# Editing a nanobody against the cell division protein BolA

The starting design was a nanobody modelled against BolA from an unclassified gammaproteobacterium, with its CDR3 loop laid along a target strand.

Target sequence: MNIKSIEDELQNAFPDSQIRVSSEGKLLKLNIKALQFKNITKVKRQQMIYAVINHRIKTGEVHAVSISATGPNEVEK

Starting nanobody: EVQLVESGGGLVQPGGSLRLSCAASGRTSSINAMAWFRQAPGQEREFVAGIILSSGSTLYADSVRGRFTNSRDNSKNTLYLQMNSLRAEDTAVYYCAAQLPGVYPGVILIDNLDYWGQGTLVTVSS

Computed backbone of the complex, before any changes:
Amino acid sequence: MNIKSIEDELQNAFPDSQIRVSSEGKLLKLNIKALQFKNITKVKRQQMIYAVINHRIKTGEVHAVSISATGPNEVEK
Amino acid sequence: EVQLVESGGGLVQPGGSLRLSCAASGRTSSINAMAWFRQAPGQEREFVAGIILSSGSTLYADSVRGRFTNSRDNSKNTLYLQMNSLRAEDTAVYYCAAQLPGVYPGVILIDNLDYWGQGTLVTVSS
Repeated sequence: MNIKSIEDELQNAFPDSQIRVSSEGKLLKLNIKALQFKNITKVKRQQMIYAVINHRIKTGEVHAVSISATGPNEVEK
Repeated sequence: EVQLVESGGGLVQPGGSLRLSCAASGRTSSINAMAWFRQAPGQEREFVAGIILSSGSTLYADSVRGRFTNSRDNSKNTLYLQMNSLRAEDTAVYYCAAQLPGVYPGVILIDNLDYWGQGTLVTVSS
């Protein structure tokens, strides 16, 4: 799994965001704080993130995903 | 619509083994993935192991890789977790969870499991 490539892809999709990317085998762990998440549901935020990385799921690079997606003035959780 | 029942928990000495079972019933043909989680007292629930049913692909947390093995019995809709070389830090309530296919089939969504069992306690103590 190419962590830097994933991080770059997410940074391009969510400019000026705070992004942490790590992996545990084929489990991708994402922590993203972005202005684009203001006033939208957690489900919608996850869908936006999945759309960016879906091509890696289709190739088999990623088999599981854990997502923490927070808006600009929110605390994680 | 889907019911999950865990069994096989108990008291075991360090270095010992246990096999957990998760029996799925109801509308099981729609299940996309199944997983094991665990929760120790005062800790957050953590992912242990998972399987994507369509491909048979398995995943393990680093803390259990090489010691725990997922397997399933296709004829009984049962997921097994074989736990070997058990350690005190493996002490927890173990939960089985199942995921329905969503917009993104073929991946386990760790934060979005649809059905959960009641849990089975595993205690590793000398």

Numbering is sequential along each chain and follows no antibody scheme. All structures and binding effects here were computed, not measured.

In CDR3, I108 and I110 made backbone hydrogen bonds with the target's H63 and V65, and D111 bonded to the backbone of I67. The binder's Y104 and L109 lay against Y50 on a target helix, N112 bonded to Q46, and V107 touched I57, H63 and A64. From CDR2, I52 and L59 met the target's H63, while framework residues reached its E24 and K77. Every edit below was to the binder, judged against the baseline, the best design up to that point.

## V103->F, P105->F and D111->E

The predicted effect of V103->F, P105->F and D111->E was favorable for binding. Neither V103 nor P105 had held a steady contact. Now F103 spread across the target's helical V43, Q46, Q47 and Y50, and F105 made a backbone hydrogen bond to Y50. E111, one carbon longer than aspartate, kept the bond to target I67 and added one to S66. Binder L109 traded Y50 for I67. The broader coverage probably helped, though no edit was isolated. This design became the baseline.

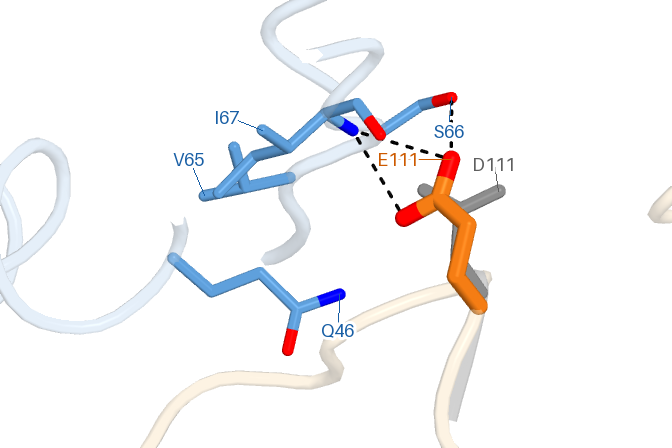
D111->E beside target V65, S66 and I67, with the old side chain gray, the new one orange and target residues blue. In every panel, a dashed line is a polar contact in that particular model; the text goes by what most predictions agree on, which may be fewer bonds.

## L59->Q, Y104->F and E111->Q

With L59->Q, Y104->F and E111->Q, binding was likely to be far poorer. No reliable pose emerged, so the new contacts were unknown. L59 had rested on the target's L27, H63 and A64, a partly hydrophobic patch that may suit glutamine poorly. The other edits removed a hydroxyl near target Y50 and a charge near S66.

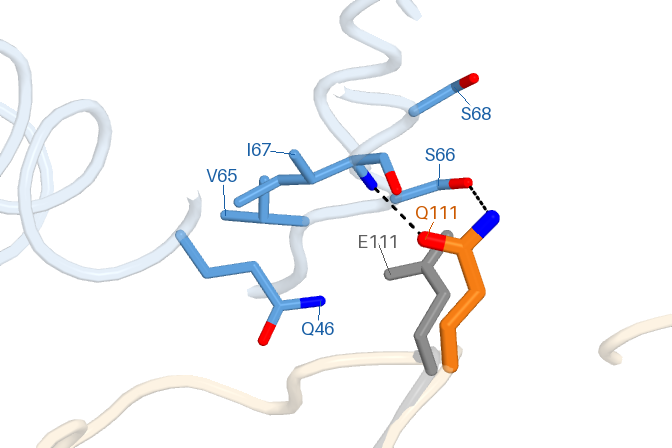
E111->Q near target S66, I67 and S68.

## L59->Y, F103->A and N112->T

Once L59->Y, F103->A and N112->T were introduced, predicted affinity fell steeply, and the placement became uncertain. Alanine could hardly cover the helix as F103 had, and tyrosine may have crowded the site of L59. N112 had only grazed target Q46, so it had less to lose.

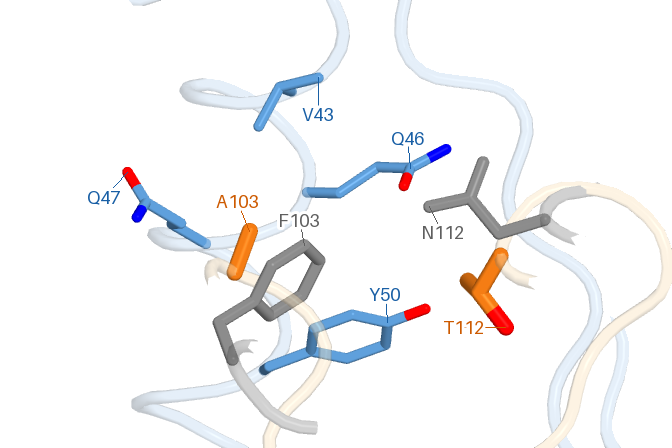
F103->A and N112->T near target V43, Q46, Q47 and Y50.

## F103->R and L109->P

Modelled binding after F103->R and L109->P was much weaker, with no trustworthy pose. Arginine put a charge where a ring had covered uncharged helix residues. Proline replaced a leucine touching target V65 and I67 and, lacking a backbone NH, may have distorted the segment paired with the strand.

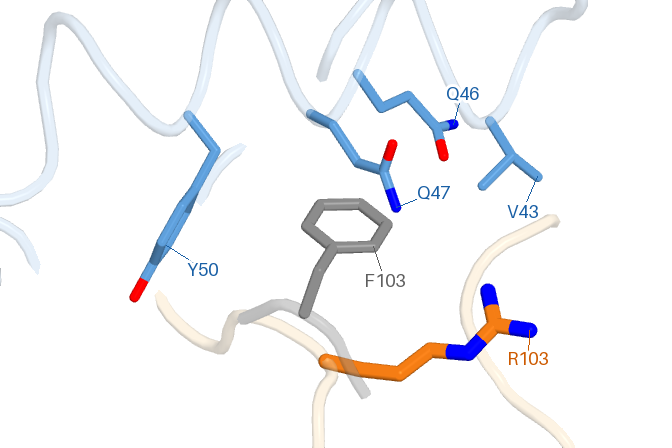
F103->R, overlaid on the earlier pose, with target V43, Q46, Q47 and Y50.

## L109->F and N112->Q

L109->F with N112->Q improved predicted binding over the baseline. F109 kept leucine's contacts with target V65 and I67 and also reached Q46, bridging strand and helix. The longer Q112 formed a hydrogen bond to Q46, which asparagine had been just brushing. Extra reach at either position could explain the gain, and both edits were carried forward.

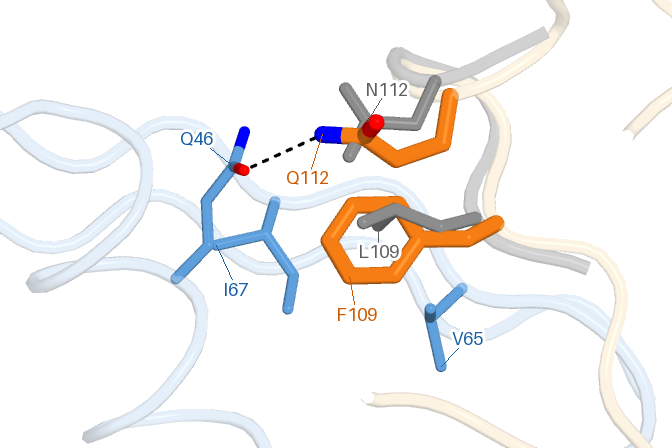
L109->F and N112->Q with target Q46, V65 and I67.

## Y104->F and F109->L

The computed affinity of the Y104->F, F109->L design came out far behind the baseline. L109 retained target V65 and I67 but lost Q46. F104 extended from Y50 onto Q46 and Q47, while binder F103 lost V43 and Q46. The added contacts at 104 may thus have come at its neighbor's expense.

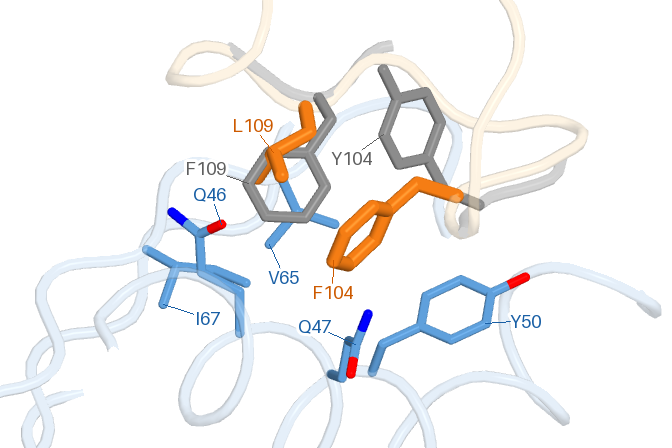
F109->L and Y104->F with target Q46, Q47, Y50, V65 and I67.

## L59->I, F103->W and F109->S

The predicted effect of L59->I, F103->W and F109->S was strongly unfavorable. The new I59 and W103 kept their predecessors' partners, but S109 merely skimmed target Y50 and V65, and framework F47 left target L27. Losing the ring between helix and strand seemed the likeliest cause.

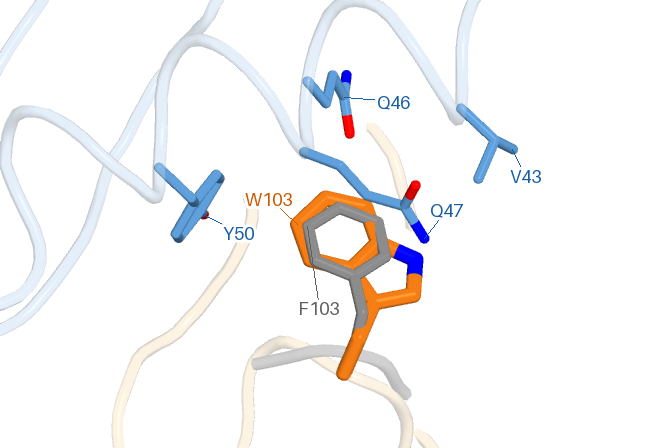
F103->W against target V43, Q46, Q47 and Y50.

## S57->I, T58->N and V107->H

Given S57->I, T58->N and V107->H, binding was expected to be much poorer, and the model found no convincing pose. In CDR2, S57 and T58 had scarcely met target H63. V107 had nestled against the target's I57, H63 and A64, where a larger, polar ring may have fitted badly.

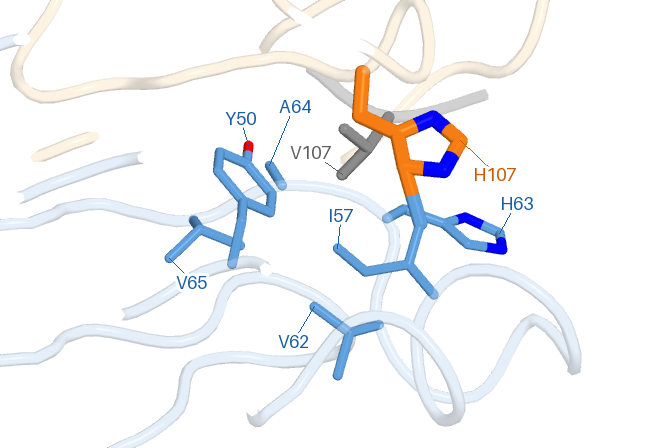
V107->H near target I57, H63 and A64.

## I52->T, L59->N and F109->L

With I52->T, L59->N and F109->L in place, predicted affinity dropped sharply, leaving no dependable pose. Both CDR2 edits put smaller polar groups where hydrophobic ones had met target H63, and leucine removed the ring that had reached Q46. Their shares of the loss could not be separated.

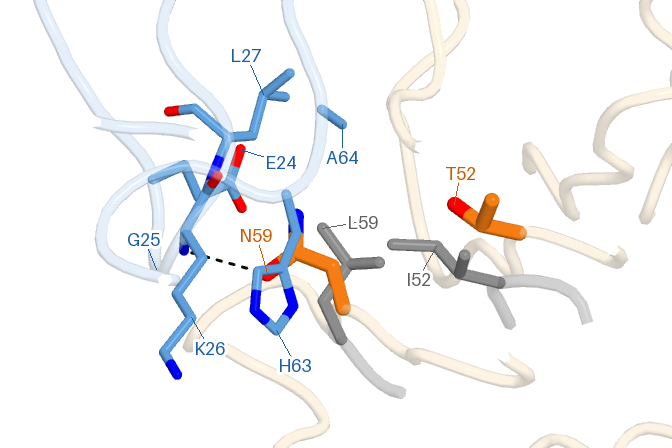
L59->N and I52->T near target L27, H63 and A64.

## Y104->Q and I110->L

After Y104->Q and I110->L, computed binding was far weaker. Yet Q104 still touched target Y50, and L110 kept the backbone bond to V65 and the contact with S66, exchanging packing on V65 for L27. Framework F47 lost target L27, but these modest shifts did not explain so large a drop.

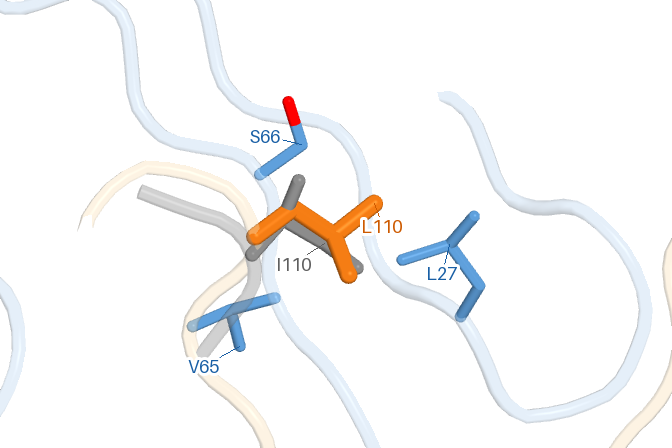
I110->L beside target L27, V65 and S66.

## S57->N and F105->H

S57->N and F105->H improved on the baseline's predicted binding. N57 settled against target H63, which serine had hardly reached. H105 kept the backbone bond to target Y50, an interaction that needs no particular ring. The new CDR2 contact may have helped, though histidine could also have contributed. The baseline took up both edits.

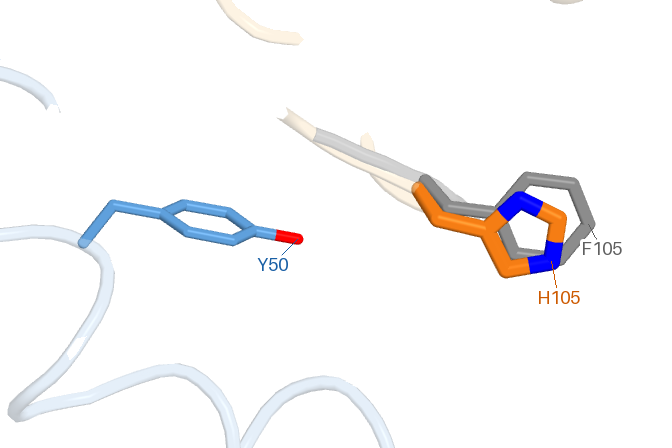
F105->H beside target Y50.

## N57->T and I110->V

The predicted affinity of the N57->T, I110->V design came out about even. T57 still met target H63, and V110 preserved the V65 backbone bond and S66 contact, although both it and binder L59 lost target L27. That contact appeared dispensable here, and the baseline stayed unchanged.

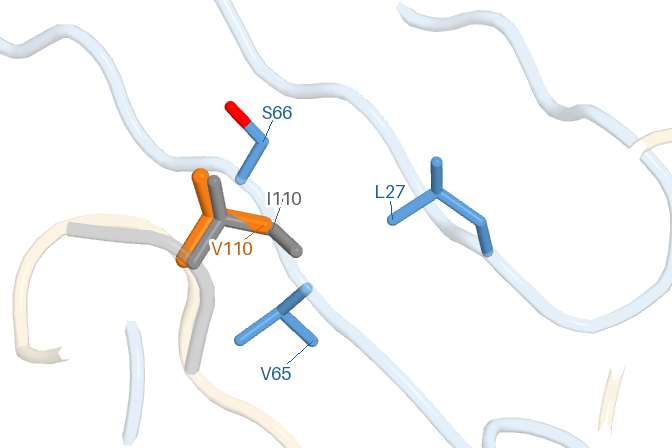
I110->V with target L27, V65 and S66.

## Y104->R and F109->A

The modelled effect of Y104->R and F109->A was very unfavorable. R104 stayed on target Y50 and gained a hydrogen bond to Q46, but A109 made only glancing contacts. The binder's H105 and Q112 lost their hydrogen bonds, and E111 its packing on I67. One new polar contact apparently could not offset this loosening.

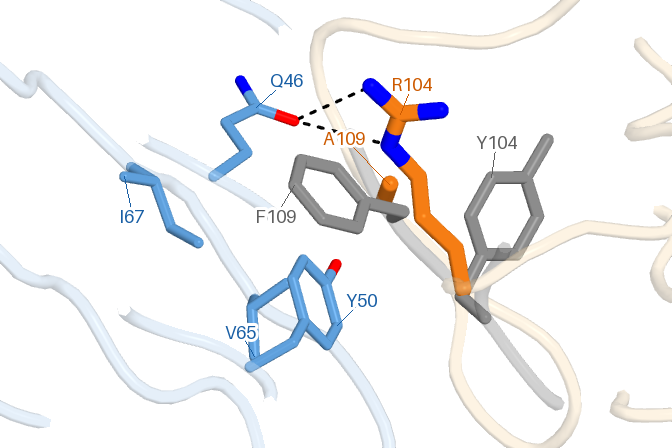
F109->A and Y104->R with target Q46, Y50, V65 and I67.

## F103->T and F109->T

With both F103->T and F109->T, binding was likely to be far poorer. T103 barely reached target Q47, and T109 exchanged its packing on Q46, V65 and I67 for a hydrogen bond to Y50, while binder H105 lost its own bond there. Threonine was probably too small to replace these rings.

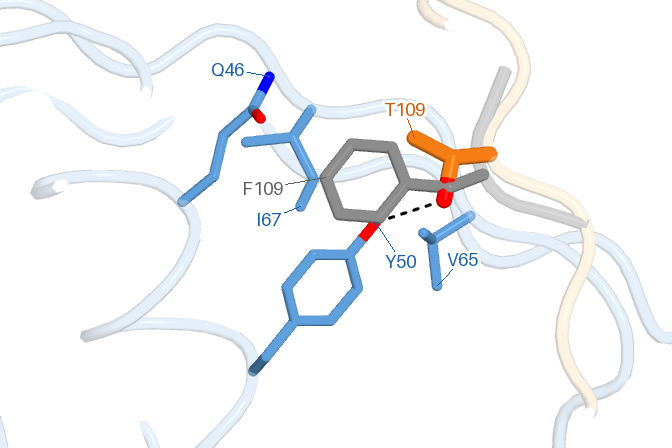
F109->T with target Q46, Y50, V65 and I67.

## F103->W and Y104->I

When F103->W and Y104->I were introduced, predicted affinity held roughly steady, and the baseline stood. W103 covered target V43, Q47 and Y50, though not Q46, while I104 only brushed Y50. Tyrosine at 104 was therefore not indispensable in this setting. The tolerance of tryptophan also strengthened the suspicion against F109->S, its earlier companion.

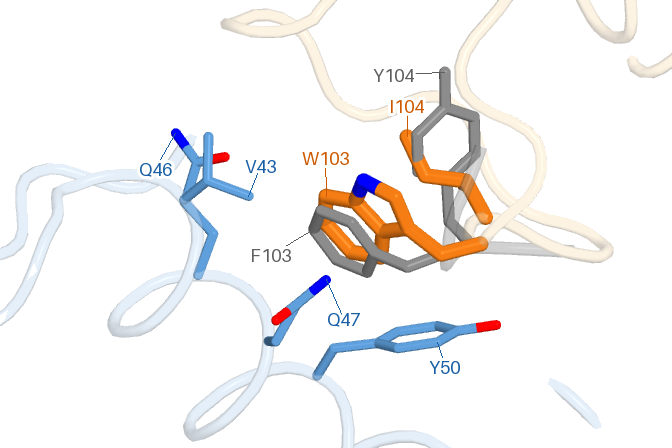
F103->W and Y104->I against target V43, Q46, Q47 and Y50.

## I52->S, F103->Y and F109->Y

Predicted binding after I52->S, F103->Y and F109->Y was much weaker, without a credible pose. Serine shortened a side chain that had touched target H63. Each tyrosine added a hydroxyl to a ring packed against the target, which can be costly without room or a hydrogen-bond partner. Any of the three could have been responsible.

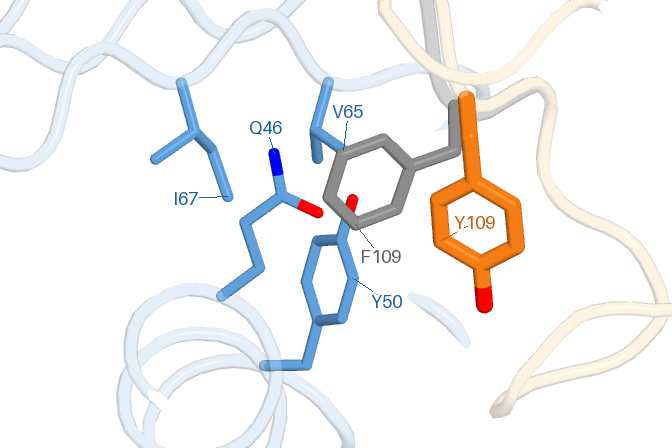
F109->Y near target Q46, Y50, V65 and I67.

## N57->I and V107->S

Under N57->I and V107->S, predicted binding deteriorated relative to the baseline. Isoleucine at 57 still met target H63. S107 kept the target's I57 and bonded to Y50, but gave up H63 and A64, while binder H105 lost its Y50 bond and F103 left V43. This suggested that valine's nonpolar fit was worth more than serine's hydrogen bond.

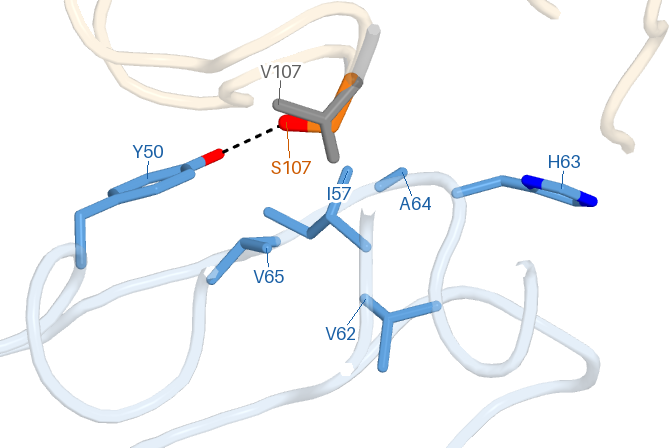
V107->S with target Y50, I57, H63 and A64.

## Y104->K, V107->T and F109->S

The computed affinity of the Y104->K, V107->T, F109->S design came out far behind. The nanobody adopted a different pose, in which none of the three held a steady target contact. Making all three more polar probably removed too much of the packing that had seated CDR3.

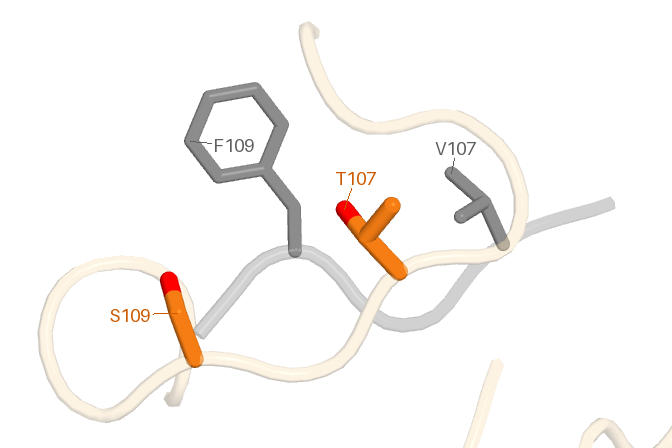
V107->T and F109->S, with the old binder overlaid on the new pose and no target residue close enough to draw.

## What the predictions favor for BolA

The best design was the baseline reached with S57->N and F105->H. Relative to the start it carried S57->N, V103->F, P105->H, L109->F, D111->E and N112->Q. Its interface was modelled with confidence, and its predicted binding was far better.

Final nanobody: EVQLVESGGGLVQPGGSLRLSCAASGRTSSINAMAWFRQAPGQEREFVAGIILSSGNTLYADSVRGRFTNSRDNSKNTLYLQMNSLRAEDTAVYYCAAQLPGFYHGVIFIEQLDYWGQGTLVTVSS

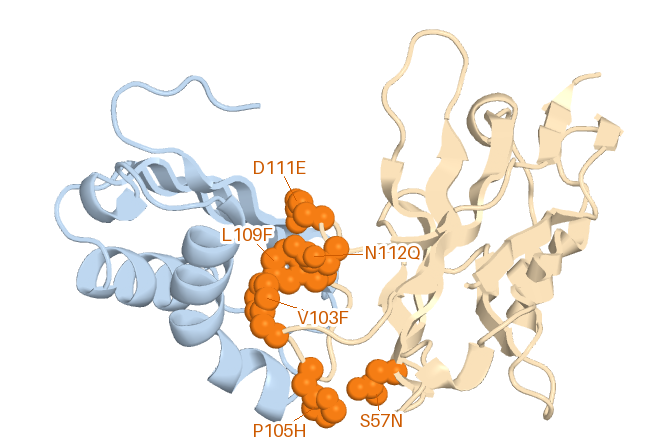
The final complex, with the target pale blue, the binder pale orange and side chains that differ from the start as orange spheres.

The predictions favored a CDR3 that paired with the target's H63 and V65 through the backbones of I108 and I110 while covering the nearby helix. That meant a large aromatic at 103, phenylalanine or tryptophan, over target V43, Q47 and Y50, and phenylalanine at 109 between Q46, V65 and I67. Every design that replaced F109 fared far worse in the predictions, although each carried other edits too.

Around this core, they favored valine at 107, isoleucine or valine at 110, and the longer E111 and Q112 for hydrogen bonds to target S66, I67 and Q46. In CDR2 they favored keeping hydrophobic I52 and L59, with asparagine or threonine at 57 against target H63. Tyrosine remained the safest choice at 104. They argued against small or charged residues at 103, proline at 109, and polar replacements at 107 or 109, even when these offered a new hydrogen bond.